User: The target is enoyl-CoA hydratase, from the Terrabacteria group.
Target sequence: MDLTALTCCTWHMDGDVGVLTLNRPERLNAIANTDIDELDRVLAYAGKEPSVRAVVITGAGRGFCSGADVKEWAAKADAAEESWAVKMHRTIARLYWLPKPVIAAVNGVAAGSGFDIALTADMRFASTAARFGQVYTQRGICPDAGGSYLLPRIVGETRAAELIYTGRIIDADEALRIGVVSDVVPPEELMDRALEQARIFAAGPTVAIGEAKRNIRAGHTLGIEEALRNEHRGALLCVHTEDKAEGLAAAIEKRRPVFVGR
Starting nanobody, numbered sequentially along the chain shown: QVQLQESGGGSVQAGGSLRLSCVASGSIKEPLLMDWYRQAPGKQRELVAGINDKGDTEYGDFVKGRFTISRDNAKNTVYLQMDSLKPEDTAVYYCAAMVITKGGYLFLYWGHGTQVTVSS

Structure prediction before any mutation:
């Protein structure tokens, strides 16, 4: 896959961390129908590529992601909306199930599906410039990229209802108070903060972390007995990894393990 | 329709001052963010200064305390006071506004630009 030919985003490696930057800053990183195909291909690559052990997602310029690109979408109105939604659902599901930790570095406004992309990540850090909004109802529609599933699970049902039903924009301080983000830093420190955390994850046993993520995500809809069966399946997948052998060896030798993600 | 109109550009000697103004009209109502950008020939646009709806400000690294952004909400106007101007500040200066429209869409609107020329 040629990741240098991307048009709506950029991809680069920082050690074992893949950095995906949404890169249509003139449109506040709005996502057109064809942009989704590109994002999905990058995420498919990130999930399969062994050198990628964690992912950071951020936006170029003054926004994180303003959601669907409605000017381009409206120009193709007859077919594009259903095609946009189907593509976005696939891409959100891929990000949600990505077998690697994902951190959203929210540099600016995250609205509509842009907020949902951030919510789909495993963790979120915000700059003081960040703004968040489930703005769908201001358009007369409901969330269509996972927001009504993800947001209540993060902030509780009552706060999610108020944010979704009003569509109001919240700032970084409120996002921190209600648990949307884990930390708020000045804009110039945001990427360093996100990369610091991502490097910790990337140094871990990537297969084990991916199975833990899968089990956490699946557990939301399972009873305890099935959740324990999933944990057993995950443990069995880990037993044959190089990282399992290294972890055991390091414990016996009373040293810190050095994981390789396989 | 949203319109941003810059004014206050012109020619000035190094060490001098200029004050740029950007008036927002049309369907803009209390933008989330108003920025000044600049673009010299052959270079990419770069942020000069921004001010958000809470009055928080941000400046490009090259500003080093020489410029001050402010806003007058009653006039829907943002100002850029530029002091201690250098020839390197020669560029077209653009106003930009981040706006939530009536339908909940976020847009970044741009003005047409005003030329600033600083001679040595």
């Amino acid at each position: 896959m040629d990741l240098t030919a991307l048009t709506c985003c950029t991809w680069h490696m920082d050690g074992d961390v893949g950095v995906l930057t949404l890169n249509r800053p003139e449109r506040l990183n709005a996502i057109a129908n064809t942009d989704i195909d590109e994002l999905d291909r990058v995420l498919a690559y990130a999930g399969k590529e062994p050198s990628v052990r964690a992912v950071v997602i951020t936006g170029a310029g003054r926004g994180f992601c303003s959601g669907a690109d409605v000017k381009e979408w409206a120009a193709k109105a007859d077919a594009a909306e259903e095609s946009w939604a189907v593509k976005m659902h696939r891409t959100i599901a891929r990000l949600y199930w990505l077998p690697k930790p994902v951190i959203a570095a929210v540099n600016g406004v995250a609205a509509g599906s842009g907020f949902d992309i951030a919510l789909t990540a495993d963790m979120r850090f915000a700059s003081t410039a960040a703004r968040f909004g489930q703005v769908y109802t201001q358009r007369g529609i409901c969330p269509d990229a996972g927001g009504s599933y993800l947001l209540p699970r993060i902030v509780g049902e009552t706060r999610a209802a108020e944010l979704i039903y009003t569509g109001r924009i919240i700032d970084a301080d409120e996002a921190l108070r209600i648990g949307v983000v884990s930390d708020v830093v000045p804009p110039e420190e945001l990427m360093d903060r996100a990369l610091e955390q991502a490097r910790i994850f990337a140094a871990g046993p990537t297969v084990a972390i991916g199975e833990a993520k899968r089990n956490i995500r699946a557990g939301h809809t399972l009873g305890i007995e099935e959740a324990l069966r999933n944990e057993h399946r995950g443990a069995l997948l880990c037993v044959h990894t190089e990282d399992k052998a290294e972890g055991l060896a390091a414990a016996i030798e009373k040293r810190r393990p050095v994981f390789v993600g396989r | 329709q949203v319109q941003l109109q810059e004014s206050g550009g012109g020619s000035v000697q190094a060490g001098g001052s200029l004050r740029l103004s950007c008036v927002a009209s049309g369907s803009i109502k209390e933008p989330l963010l108003m920025d000044w950008y600049r673009q010299a020939p052959g270079k990419q646009r770069e942020l000069v200064a921004g001010i958000n709806d809470k009055g928080d400000t941000e400046y490009g690294d090259f500003v080093k305390g020489r410029f001050t952004i402010s806003r007058d909400n009653a006039k829907n106007t943002v100002y850029l006071q530029m002091d201690s101007l250098k020839p390197e500040d020669t560029a077209v200066y653009y106003c930009a506004a981040m706006v939530i429209t009536k339908g909940g869409y976020l847009f970044l609107y741009w003005g047409h630009g005003t030329q600033v020329t600083v001679s040595s």
Structures and outcomes here are both computed: a model's interface score, not a laboratory assay, decides whether a mutant counts as better or worse. The starting nanobody is the first reference. What happens with the mutant p.Leu33Arg + p.Asp35Glu + p.Asn52Asp?

Model: It is predicted to bind worse, so the reference stays. In the reference, the binder's Leu33 and Asp35, both in CDR1, pack on the target's Arg62, and Asp35 also forms a salt bridge with it. Asn52, in CDR2, makes only slight contact with the target's Arg131. The mutant's interface isn't predicted confidently, so there are no new contacts to read. One plausible problem is Arg33, which brings a positive charge towards the already positive Arg62, but the three substitutions are not separated.

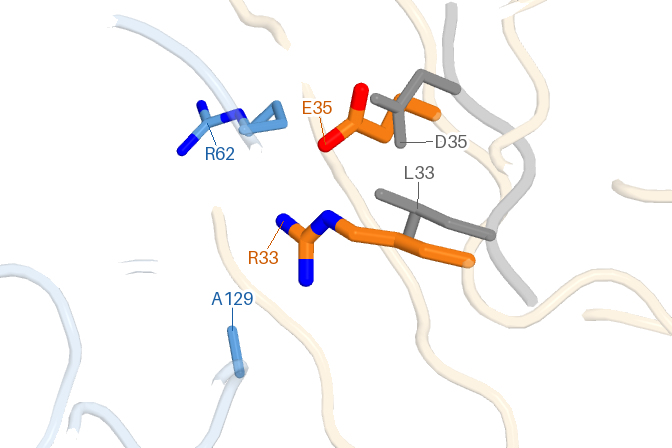
Gray shows the old side chains and orange the new ones for p.Leu33Arg and p.Asp35Glu, with the target's Arg62 and Ala129 in blue. In every panel, a dashed line is a polar contact in that particular model; only those that persist from model to model count as bonds in the text.

User: Next is p.Asp35Trp + p.Glu58Ser + p.Phe107Val, on the same reference. How does it fare?

Model: This mutant ranks lower, and the reference is kept. Asp35 and the CDR2 residue Glu58 each hold a salt bridge to the target's Arg62, while Phe107 in CDR3 packs on the target's Lys71. Neither Trp nor Ser carries a negative charge, so both bridges to Arg62 must go, which probably hurts. Val107 is also smaller than Phe. The model settles on no reliable pose, so the share of each substitution remains unknown.

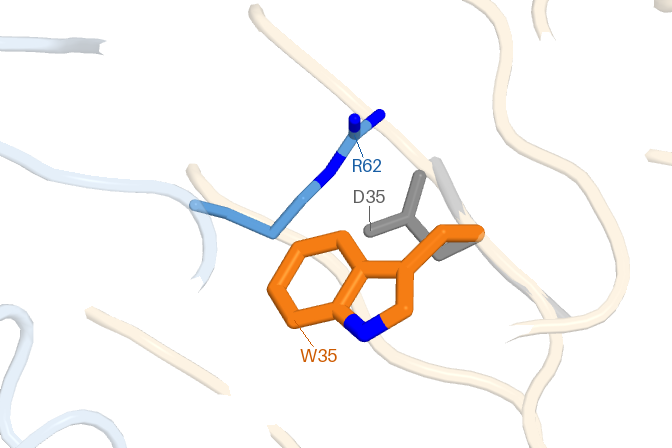
Close-up of p.Asp35Trp beside the target's Arg62, with the mutant laid onto the earlier design's pose.

User: What about p.Leu33Lys + p.Gly50Ala + p.Phe107Asp?

Model: Predicted binding is reduced, and nothing carries forward. Leu33 packs on Arg62 in the reference, Gly50 of CDR2 lightly touches that same arginine, and Phe107 packs on Lys71. Lys33 would place like charge near Arg62, a likely drawback. Asp107, by contrast, has a charge opposite to that of Lys71, yet the mutant as a whole still loses. With its interface poorly defined, the contacts can't say which change weighs most.

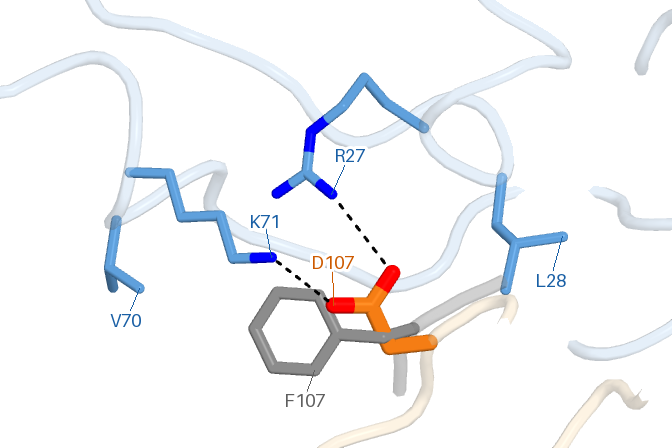
Close-up of p.Phe107Asp, with the target's Arg27, Leu28, Val70 and Lys71.

User: And p.Asp35Ser + p.Gly50Ile + p.Leu108Tyr?

Model: The mutant is inferior by the score, so the reference remains as it was. Ser35 can't replace the salt bridge that Asp35 makes with Arg62, and that is the clearest likely cost. Ile50 adds bulk where Gly50 has only a light contact with Arg62. In CDR3, Leu108 packs on the target's Leu28, and Tyr makes that position larger and more polar. No dependable arrangement emerges for the mutant, and the three effects stay entangled.

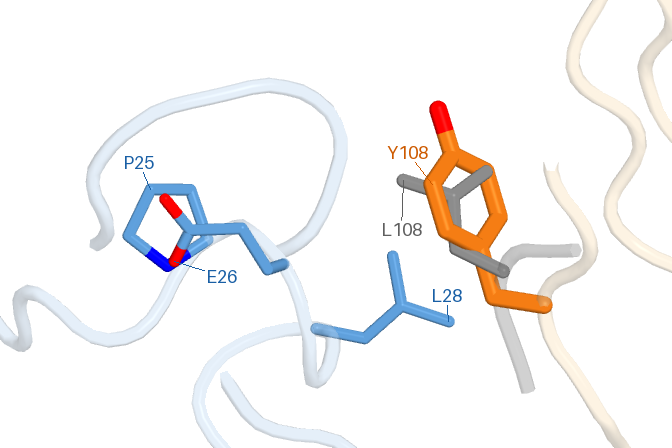
Close-up of p.Leu108Tyr near the target's Pro25, Glu26 and Leu28, with the mutant laid onto the earlier design's pose.

User: Now a single substitution, p.Leu33Gln. Does it change anything?

Model: Yes, it is predicted to bind better, and it becomes the new reference. Gln33 still packs on the target's Arg62, as Leu33 does. A polar, uncharged side chain plausibly suits that charged arginine better than a greasy one, and it avoids the like charge that Lys or Arg brings. Other contacts shift too: the binder's Lys54 gains a salt bridge with the target's Asp173, and the backbone of Gly104 gains a hydrogen bond to Arg139, while Met98 no longer packs on Arg62.

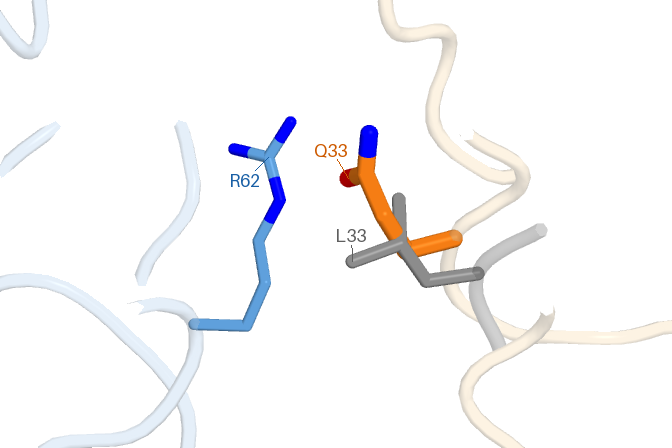
Close-up of p.Leu33Gln at the target's Arg62.

User: With Gln33 in the reference, what does p.Leu106Asn do?

Model: It ranks much lower, a large loss from one substitution, and the reference keeps Leu106. That CDR3 leucine packs on the target's Ser66 and Val109. Asn is polar and a poor match for Val109, which probably explains much of the damage. The model no longer gives a trustworthy interface, so what Asn106 might touch instead can't be read.

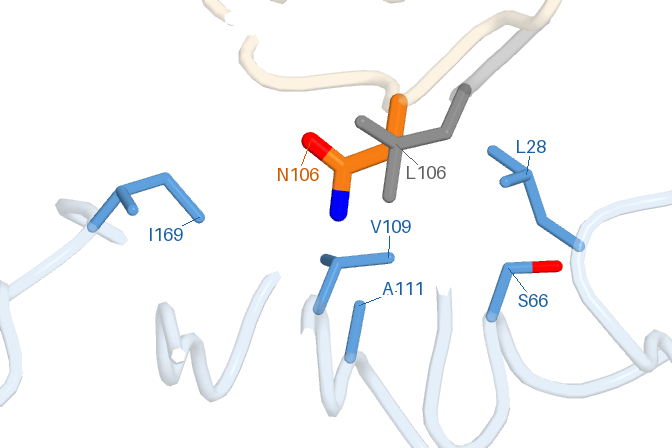
Close-up of p.Leu106Asn, with the target's Leu28, Ser66, Val109, Ala111 and Ile169.

User: The next mutant is p.Asn52Thr + p.Glu58Gln + p.Met98Leu. Where does it land?

Model: It is far more likely to bind, by the model, and all three substitutions enter the reference. Thr52 packs on the target's Ala129, where Asn52 had only a slight contact with Arg131. Gln58 exchanges a salt bridge with Arg62 for a hydrogen bond plus packing on the same residue. Leu98, in CDR3, keeps the contact with Leu28 and adds Val109, a sensible hydrophobic match.

The whole pose also shifts. The side chain of Gln33 now hydrogen-bonds to the backbone of Arg62, Leu47 packs on Arg62, and Asp56 hydrogen-bonds to Thr128. In exchange, the Lys54 bridge to Asp173 and the Gly104 backbone bond to Arg139 disappear. The gain belongs to the set, since no substitution is tested alone.

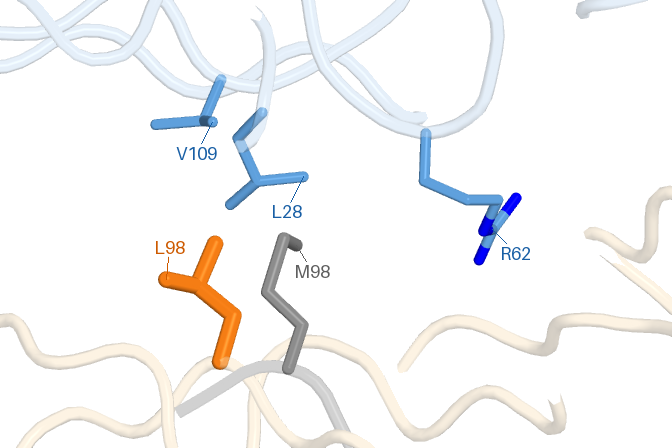
Close-up of p.Met98Leu, with the target's Leu28, Arg62 and Val109.

User: From that reference, what becomes of p.Leu32Phe + p.Tyr105Thr + p.Leu108Ile?

Model: Predicted binding falls sharply, and the reference stands. Before the change, Leu32 in CDR1 lightly touches the target's Arg131 and Ile169, Tyr105 packs on Gln138, and Leu108 packs on Leu28. Thr105 offers less surface for packing than Tyr, while Ile108 remains hydrophobic and similar in size to Leu. None of this clearly accounts for so large a drop, and the mutant's pose is too uncertain to help.

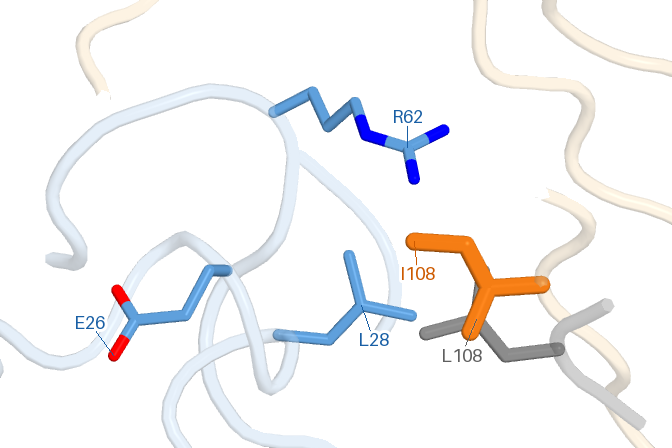
Close-up of p.Leu108Ile, with the target's Glu26, Leu28 and Arg62.

User: And p.Phe107Glu by itself?

Model: Predicted binding is essentially unchanged, so the substitution isn't carried forward. In the shifted pose Phe107 only grazes the target's Arg139, whereas Glu107 forms a salt bridge with it, as opposite charges would suggest. Leu108 also gains packing on Arg27. Against that, the backbone of Leu106 loses its hydrogen bond to Gln138. The gains and the loss may simply offset one another.

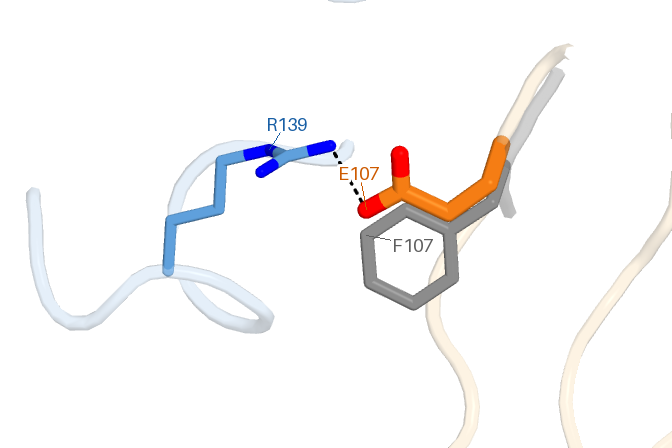
Close-up of p.Phe107Glu facing the target's Arg139.

User: How about p.Gln33Tyr + p.Asp35Tyr + p.Leu106Ala?

Model: This one is much worse by the score, and the reference is untouched. Gln33 packs on Arg62 and its side chain bonds to that residue's backbone, Asp35 supplies the salt bridge to Arg62, and Leu106 packs on the target's Ile169 while its backbone bonds to Gln138 and Arg139. Tyr35 removes the negative charge and Ala106 removes hydrophobic bulk, both likely costs. The prediction yields no firm interface to divide the blame.

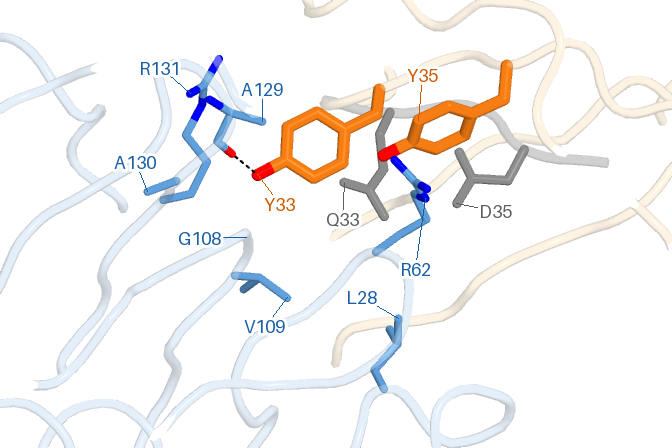
Close-up of p.Gln33Tyr and p.Asp35Tyr, with the target's Leu28, Arg62, Gly108, Val109, Ala129, Ala130 and Arg131.

User: What does p.Tyr105Ile do alone?

Model: It leaves the ranking about where it was, and the reference retains Tyr105. Both side chains pack on the target's Gln138, and no other contact changes. The aromatic ring therefore seems unnecessary here, with a hydrophobic Ile apparently covering Gln138 about as well.

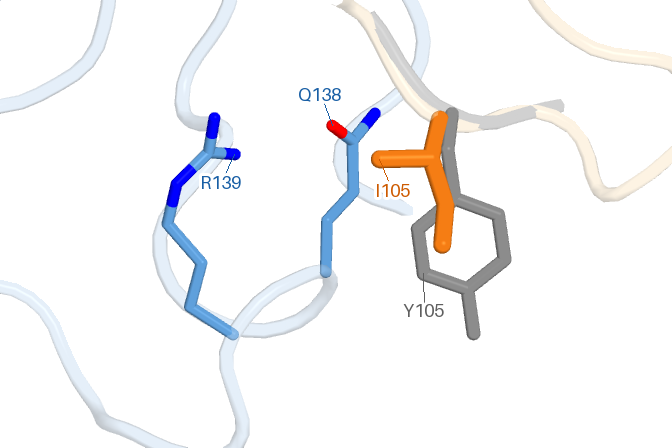
Close-up of p.Tyr105Ile, with the target's Gln138 and Arg139.

User: And p.Asp56Ile, in CDR2?

Model: It is predicted to bind worse, so Asp56 stays. Asp56 hydrogen-bonds to the target's Thr128 and packs on Pro187. Ile56 packs on Thr128, Ala129 and Pro187, a broader set of contacts, but its hydrocarbon side chain can't make the hydrogen bond. Losing that polar link likely outweighs the extra packing.

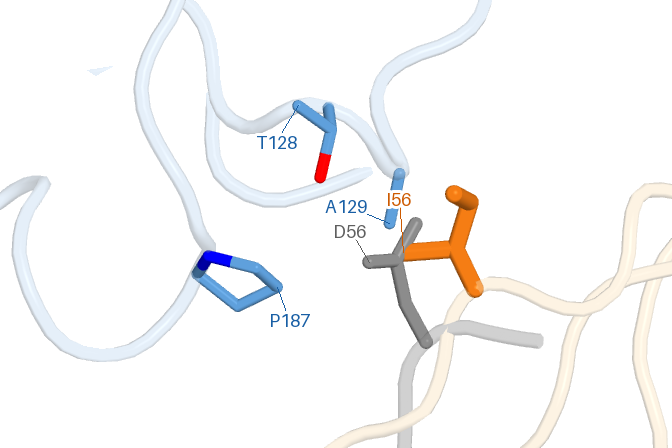
Close-up of p.Asp56Ile, with the target's Thr128, Ala129 and Pro187.

User: What if Ile100 in CDR3 is trimmed, as p.Ile100Ala?

Model: The mutant ranks lower, and Ile100 is kept. Ile100 packs on the target's Ile169, while the smaller Ala100 hardly reaches it, so lost hydrophobic contact is the likely reason. Several neighbors rearrange. The backbone bond to Gln138 passes from Gly104 and Leu106 to Gly103, Leu108 adds packing on Arg27, and Trp110 bonds to the backbone of Glu26. These gains don't rescue the prediction.

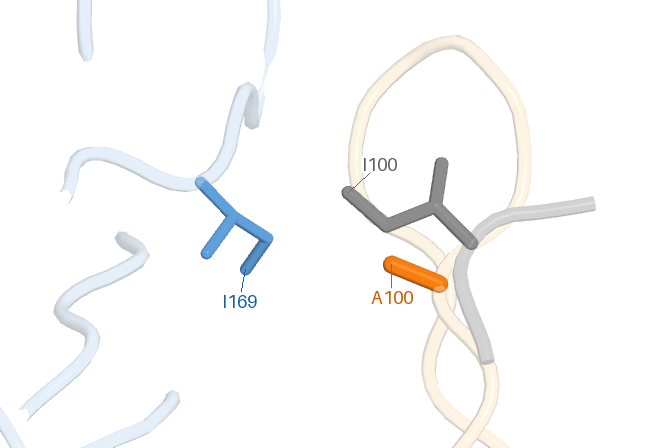
Close-up of p.Ile100Ala at the target's Ile169.

User: Back at position 107, what about p.Phe107Ile?

Model: Predicted binding is reduced, and the reference keeps Phe107. Ile107 has no lasting contact with the target, whereas Phe107 at least grazes Arg139. Ile also lacks the charge that lets Glu107 pair with that arginine. The Leu106 backbone bond to Gln138 is lost here as well, although Gln58 gains packing on Pro187 and Tyr105 on Arg139.

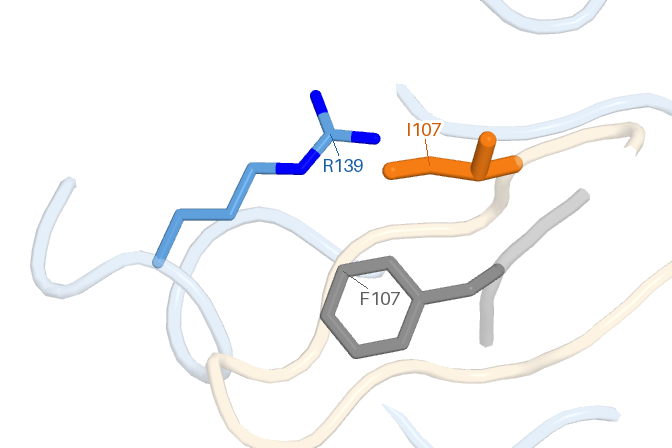
Close-up of p.Phe107Ile near the target's Arg139.

User: And p.Leu32Phe, tested singly?

Model: It is far less likely to bind, by the model, so Leu32 remains. Phe32 packs on the target's Arg131, where Leu32 only brushes Arg131 and Ile169. That looks like a gain locally, yet the backbone bond from Leu106 to Gln138 disappears. Phe is bulkier and may disturb the fit, but the listed contacts don't really explain a loss this large.

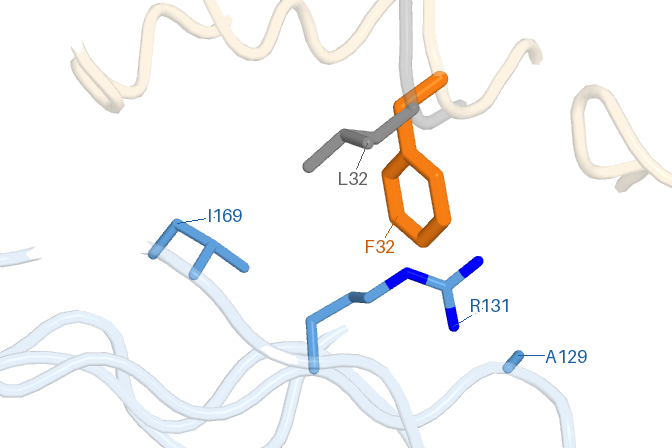
Close-up of p.Leu32Phe, with the target's Ala129, Arg131 and Ile169.

User: Then p.Pro31Ile + p.Lys102Arg + p.Tyr105Ile?

Model: The mutant ranks higher and becomes the reference. Ile105 packs on the target's Gln138, just as Tyr105 does, and alone it makes no real difference. The improvement therefore seems to depend on Ile31, Arg102 or the combination. Neither of those residues has a steady contact with the target, before or after. The only other recorded change is that Leu108 also packs on Arg27, so the cause stays open.

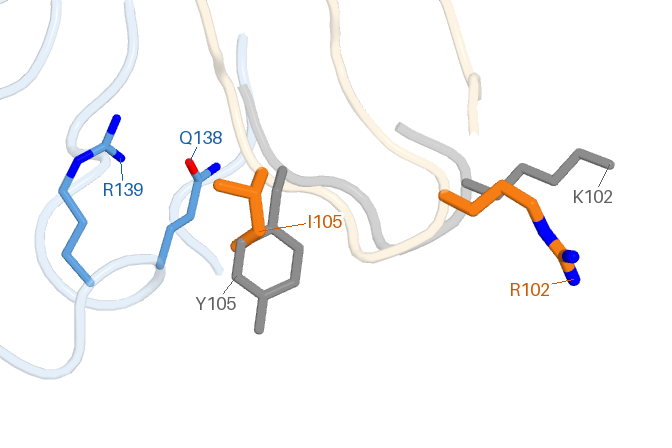
Close-up of p.Tyr105Ile and p.Lys102Arg, with the target's Gln138 and Arg139.

User: Which design finishes on top, and what does this target want from a binder?

Model: This last mutant is the overall best, and it ranks far above the starting nanobody by the model. It carries p.Pro31Ile + p.Leu33Gln + p.Asn52Thr + p.Glu58Gln + p.Met98Leu + p.Lys102Arg + p.Tyr105Ile.
Final sequence: QVQLQESGGGSVQAGGSLRLSCVASGSIKEILQMDWYRQAPGKQRELVAGITDKGDTQYGDFVKGRFTISRDNAKNTVYLQMDSLKPEDTAVYYCAALVITRGGILFLYWGHGTQVTVSS

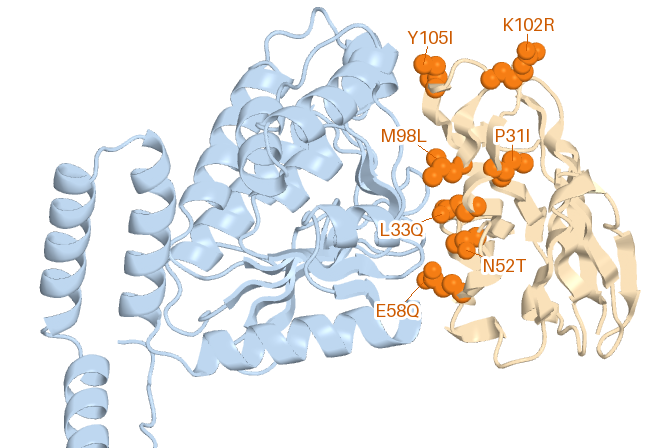
The whole final complex, with the target in pale blue, the binder in pale orange and the side chains that differ from the start as orange spheres.

The predictions favor a polar, partly charged grip on the target's Arg62. Gln33 and Gln58 suit it with uncharged polar side chains, and Asp35 adds a salt bridge. Every mutant that replaces Asp35 ranks worse, though always alongside other substitutions. Lys or Arg at 33 is best avoided, with the same reservation.

Around that grip, CDR2 works best in the model with Thr52 against Ala129 and a hydrogen-bonding Asp56 at Thr128. Asp53 pairs with Arg131 and Lys54 with Asp171, but neither is varied, so their importance is untested.

CDR3 needs hydrophobic side chains: Leu98 on Leu28 and Val109, Ile100 on Ile169, and Leu108 on Arg27 and Leu28. Leu106 deserves particular care, because Asn alone is very costly and Ala accompanies another large loss. Position 105 tolerates Tyr or Ile against Gln138. Position 107 accepts Phe or Glu near Arg139, but Ile is worse. Leu32 is best left alone, since Phe there is strongly disfavored even though it gains a contact. More contact, then, doesn't guarantee a better prediction.